A binder for this site on a nonstructural protein from unclassified Microviridae faces a mixed chemical surface. Aromatic side chains share a set of strands with acidic and basic residues, next to a short loop, so the binder must cover nonpolar groups without burying charges that lack a partner.

Target sequence: MKYYTLFDRITREYGVMFTAVNDSDCKRKLAFSQKDNPFTRDLELWFVGEFNQDTAAFSQTDCPVFVALMDDVMATYSTPLGDTEC

Starting design, a helical minibinder of 94 residues: SKEREREAADLIREAQYVAARIEEHLENEDYEGASESFKKAVELAKAIIKISSSKMAKAIIRRLAKVYKKLREKYPGADPSFDEDVARMLEAIQ

All structures and effects described here come from computation, with no experimental measurement. Each candidate is made from the working design, the best so far, and compared with it. Residues belong to the binder unless marked as the target's.

## Candidate 1: Q16N and A59L

Together, Q16N in helix 1 and A59L in helix 3 are predicted to impair binding. Neither this candidate nor the starting design can be placed reliably on the target, so contacts offer no explanation.

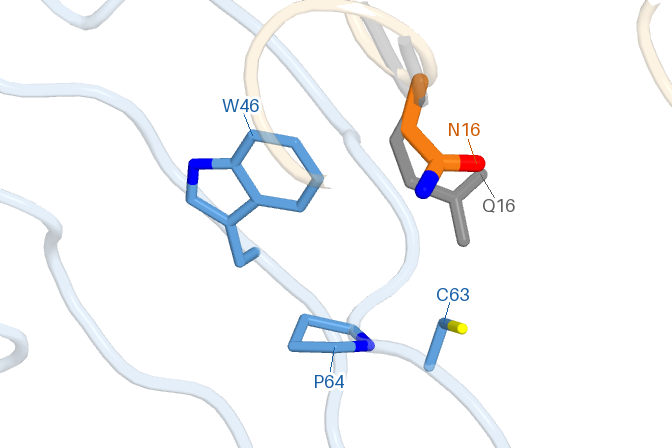
Q16N near target W46, C63 and P64, with the old side chain gray, the new one orange and target residues blue. These views use one predicted model apiece and draw its polar contacts as dashes; the description keeps to bonds found in a majority of the models.

## Candidate 2: Y17R

With Y17R in helix 1, the modelled interface improves greatly. The binder now takes a defined position, where R17 forms a salt bridge with target E44 and lies against target W46 and F66. Arginine probably suits this spot because it can cover aromatic rings while supplying a positive charge that tyrosine lacks. This becomes the working design.

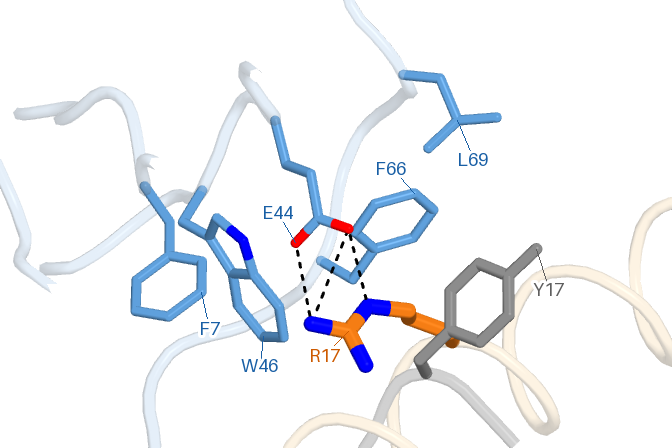
Y17R with target F7, E44, W46 and F66.

## Candidate 3: M56Q and E91K

Combining M56Q in helix 3 with E91K in helix 4 has a negative predicted effect. Residue 56 touches target C63 before and after, and residue 91 has no consistent partner in either form. The contacts do not single out a cause.

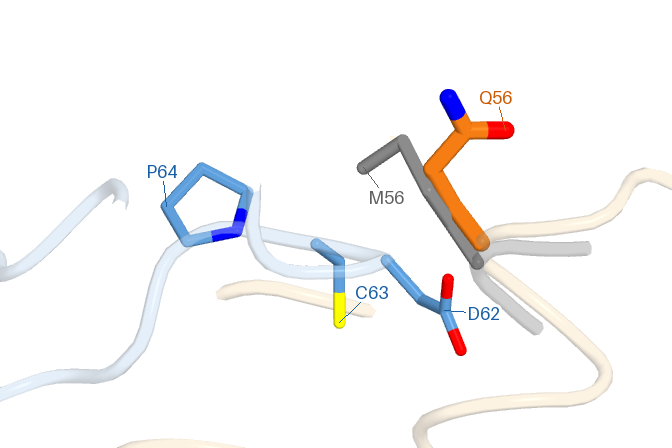
M56Q beside target D62, C63 and P64.

## Candidate 4: D10R and R13Y

The candidate carrying D10R and R13Y, both in helix 1, is expected to be a much weaker binder. In the working design, D10 forms a salt bridge with target R12, and R13 rests on target F7 and W46. After the edits, the binder's placement is uncertain. Repulsion between R10 and target R12 is plausible, but either edit could be responsible.

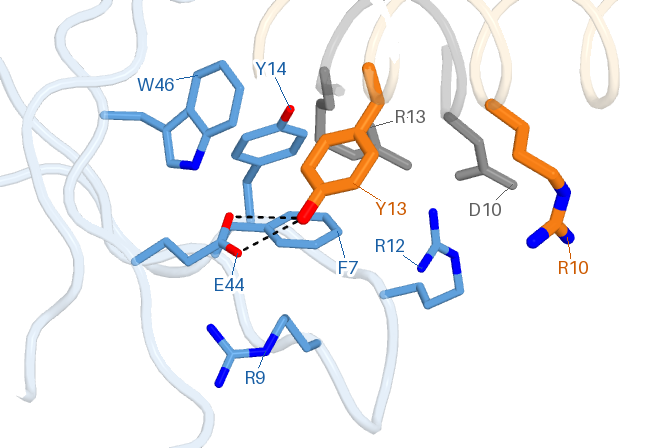
D10R and R13Y with target F7, R12, E44 and W46.

## Candidate 5: E23L

E23L in helix 1 is predicted to impair binding. Neither side chain engages the target consistently, yet R17 loses its contact with target W46, which suggests an indirect effect.

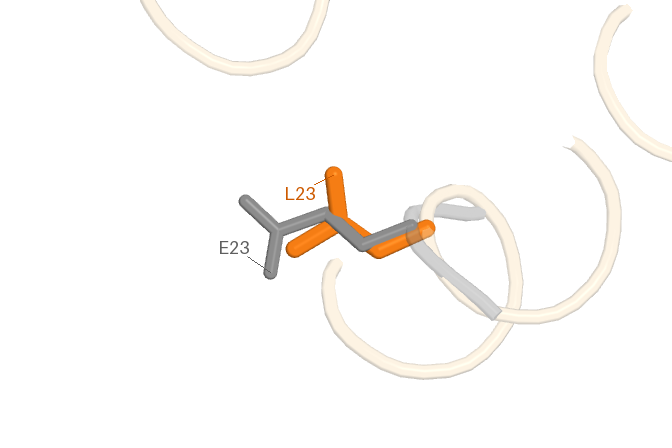
E23L, with no target residue near enough to draw.

## Candidate 6: M56Q

With M56Q alone, the modelled interface deteriorates sharply. Glutamine still meets target C63, but Q16 no longer does. In this setting, nonpolar methionine may seat the target loop better against Q16. The contacts do not explain why the loss is milder alongside E91K.

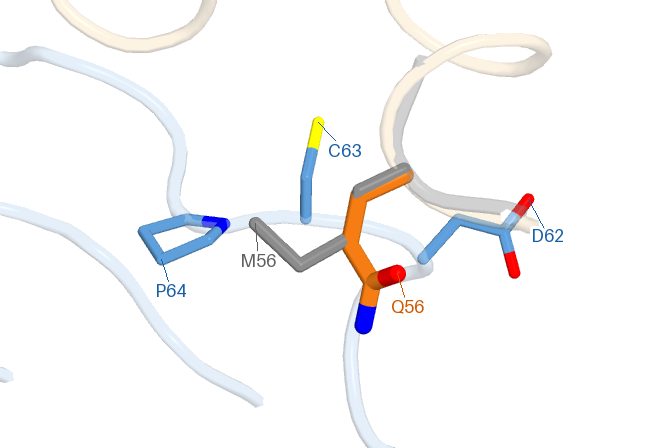
M56Q and target residues D62, C63 and P64.

## Candidate 7: I12V and K55M

The predicted effect of I12V in helix 1 with K55M in helix 3 is negative. Residue 12 only grazes target C63 in either form, and residue 55 has no stable partner. Contact between Q16 and target C63 is again lost, possibly through a small shift in packing.

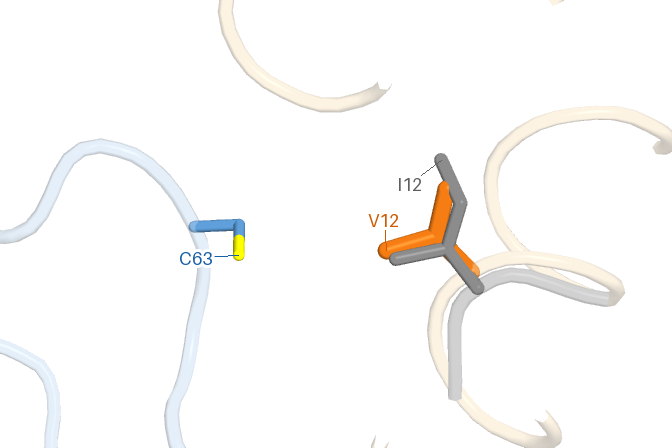
I12V near target C63.

## Candidate 8: R13A and R63E

R13A, together with R63E in helix 3, is predicted to impair binding severely, and the binder no longer has a well-defined position. Alanine removes most of the side chain that covers target F7 and W46, while R63E reverses a charge at a light contact with target V65. Their contributions cannot be separated here.

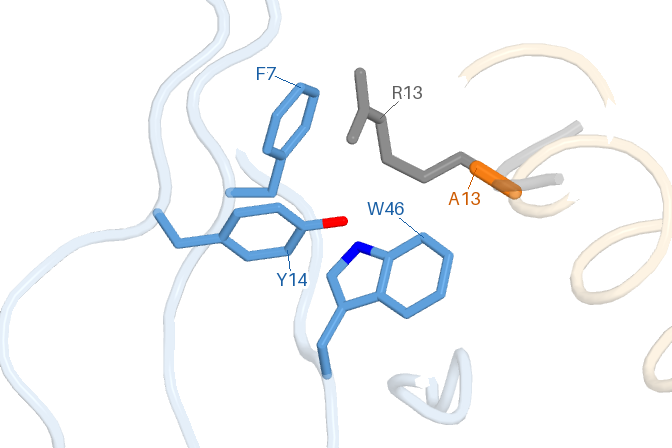
R13A with target F7, Y14 and W46.

## Candidate 9: R17L and K55Q

With R17L and K55Q, the candidate is expected to be a far weaker binder. Leucine still lies against target W46 and F66 but cannot form the salt bridge to target E44, and Q16 loses target C63. Residue 55 remains without a steady partner. R13 now pairs with target E44, and R6 hydrogen-bonds to the backbone of target T11, apparently without making up the loss. The missing charge at position 17 is the likely cause, though it is not isolated.

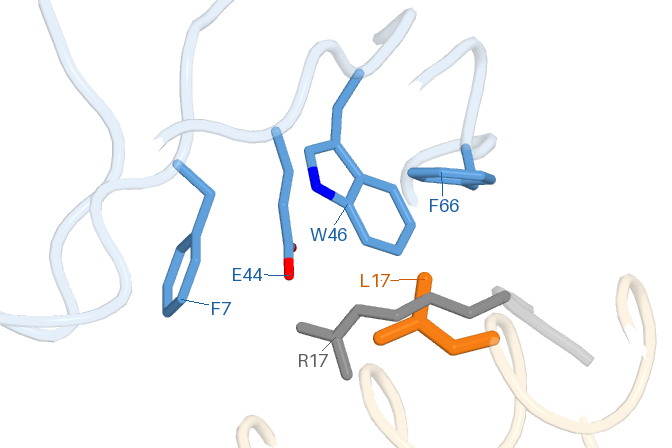
R17L with target F7, E44, W46 and F66.

## Candidate 10: R13V

R13V has a strongly negative predicted effect and leaves no reliable bound arrangement. This single edit shows that R13 matters in the model, despite its nearness to the like charge of target R12. Short, branched valine probably cannot span target F7 and W46, and it is also less suited to a helix.

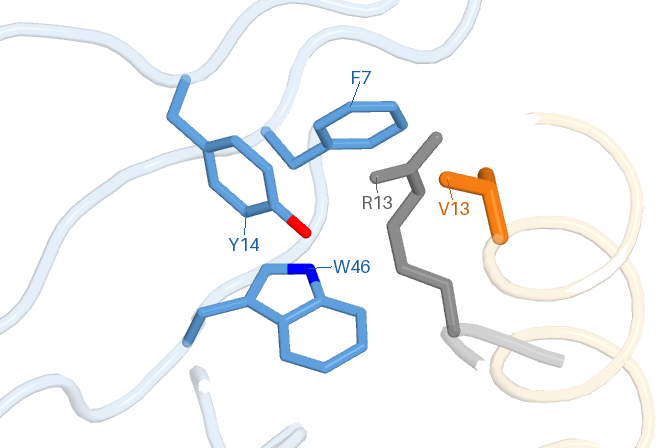
R13V with target F7, Y14 and W46.

## Candidate 11: D10L

The modelled interface deteriorates with D10L. Leucine trades the salt bridge to target R12 for packing against target F7 and R12. Elsewhere, R6 bonds to the backbone of target T11, R13 leaves target R12 and pairs with target E44, and R17 comes near the like charge of target R9. Charge pairing seems more valuable at position 10 than added nonpolar contact.

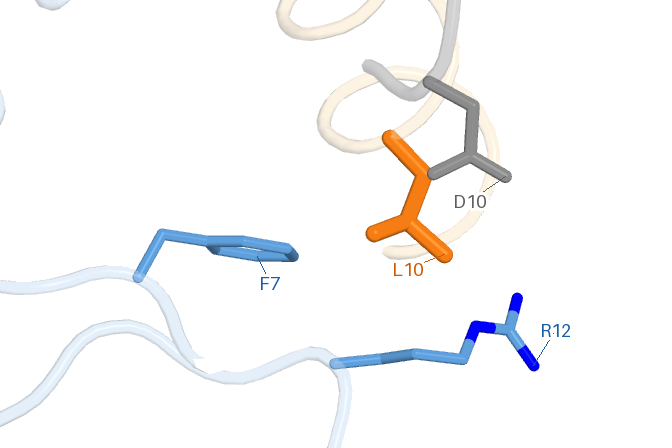
D10L beside target F7 and R12.

## Candidate 12: Q16A and M56Q

Q16A with M56Q is predicted to improve binding. A16 keeps the contact with target W46 but gives up glutamine's contact with target C63 and its hydrogen bond to the backbone of target P64. Q56 only brushes the loop. In exchange, I60 and R63 settle against target C63, and R63 hydrogen-bonds to its backbone.

The smaller residue at position 16 may let helix 3 engage the loop more fully. Since M56Q alone is unfavorable, the gain points to Q16A, although that edit is not tested with M56 retained. Both edits enter the working design.

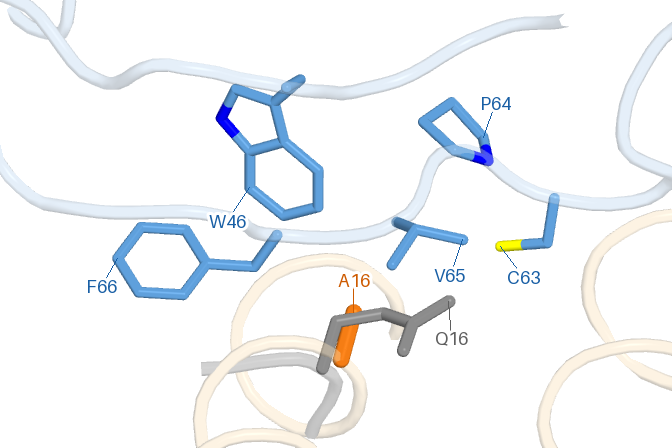
Q16A with target W46, C63, P64, V65 and F66.

## Candidate 13: R6E

R6E in helix 1 yields what is expected to be a stronger binder. R6 sits near the like charge of target R12, whereas E6 makes light contact with that residue. No salt bridge appears, so relief of repulsion is the likelier reason. The edit is carried forward.

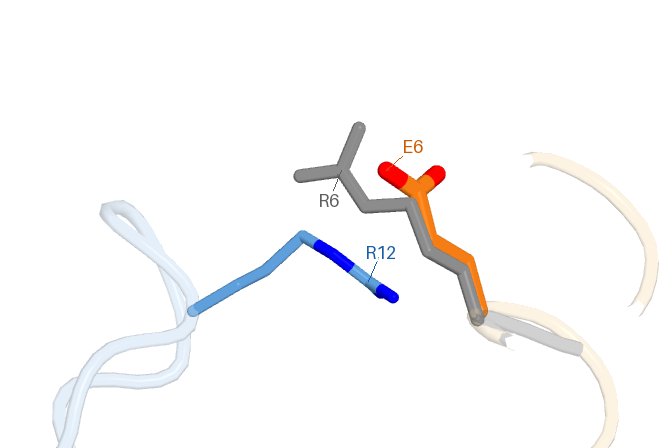
R6E near target R12.

## Candidate 14: D10Y

D10Y is predicted to impair binding greatly. The salt bridge to target R12 disappears, tyrosine finds no lasting contact, and I60 loses its hold on target C63. As with leucine, a neutral side chain appears to be a poor substitute for the acid.

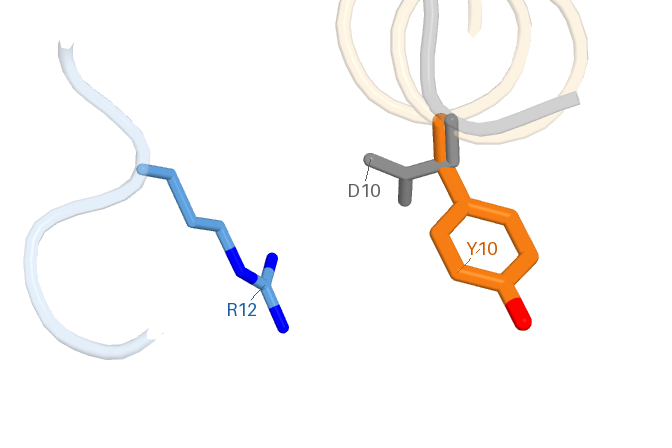
D10Y near target R12.

## Candidate 15: E6Y and A16F

With E6Y and A16F, the modelled interface deteriorates markedly. Y6, like E6, only skims target R12. F16 reaches target C63 and V65 as well as W46, and Q56 moves onto target C63. However, R17 loses target W46, and both the I60 packing and the R63 hydrogen bond at target C63 disappear. The bulky ring may displace more useful contacts, though losing the charge at position 6 could also contribute.

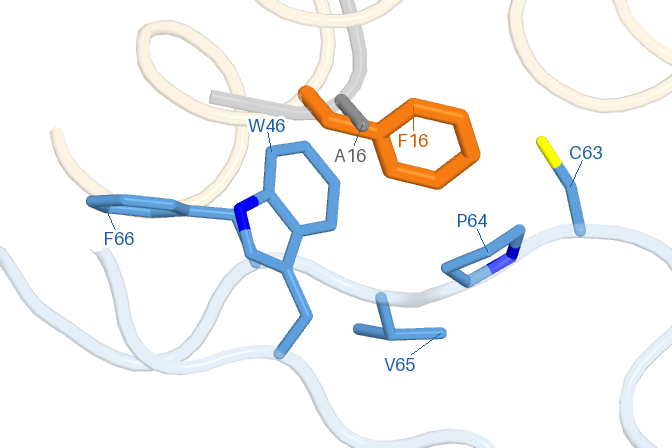
A16F with target W46, C63, P64, V65 and F66.

## Candidate 16: R17Y and A20E

The predicted effect of R17Y with A20E in helix 1 is strongly negative, and the binder cannot be positioned with confidence. Tyrosine removes the charge that pairs with target E44, while glutamate puts a larger, charged group where A20 meets target F66. Either could be harmful.

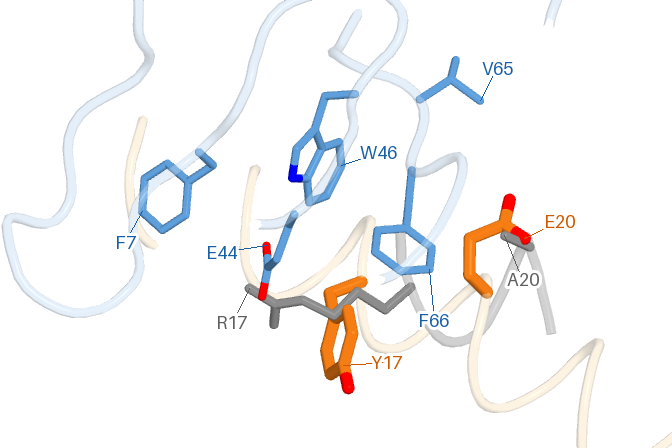
R17Y and A20E with target E44, W46, V65 and F66.

## Candidate 17: E6D and R17G

The candidate with E6D and R17G is expected to be a much weaker binder, and it has no dependable placement. E6D preserves the negative charge, whereas glycine removes the side chain that meets target E44, W46 and F66 and tends to loosen helices. R17G is therefore the more plausible cause, though it is not tested alone.

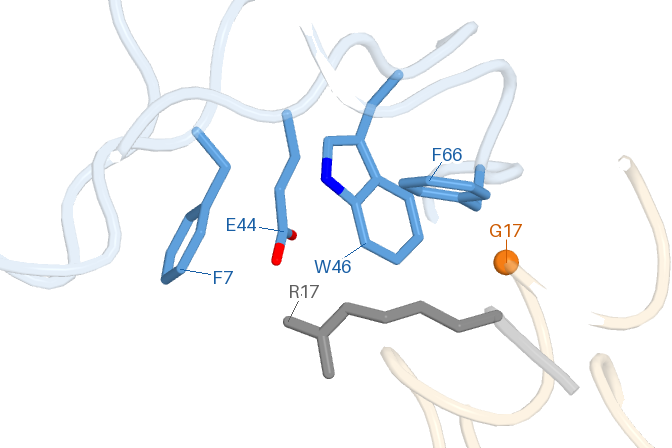
R17G with target F7, E44, W46 and F66.

## Final design and site preferences

The best design is candidate 13, which carries R6E, Q16A, Y17R and M56Q. It has a confidently modelled interface and is expected to be a far stronger binder than the starting design.

Final sequence: SKEREEEAADLIREAARVAARIEEHLENEDYEGASESFKKAVELAKAIIKISSSKQAKAIIRRLAKVYKKLREKYPGADPSFDEDVARMLEAIQ

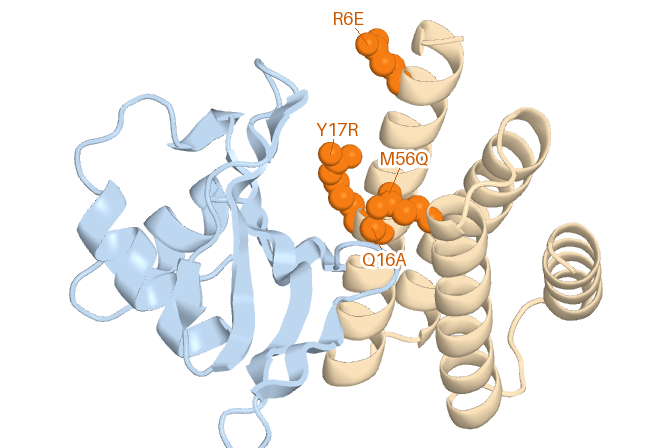
The final complex, with the target pale blue, the binder pale orange and side chains that differ from the start as orange spheres.

The predictions favor long, positive side chains over the aromatic patch: R13 on target F7 and W46, and R17 on target W46 and F66 with a salt bridge to target E44. Near target R12 they favor acids, with D10 forming a salt bridge and E6 replacing a like charge. Small residues complete the helix 1 face, with A16 against target W46 and A20 against target F66.

Helix 3 holds the loop. A59 meets target D62, I60 meets target C63, and R63 lies along target C63 and V65 while hydrogen-bonding to the backbone of target C63 and P64. The preferences at these three binder positions and at position 20 are less certain, since no single edit tests them.

The predictions argue against replacing the arginine at 13 or 17, removing the acid at 10 and, more tentatively, adding bulk at 16. In these models, extra hydrophobic contact does not make up for lost charge pairs or for a looser hold on the target loop.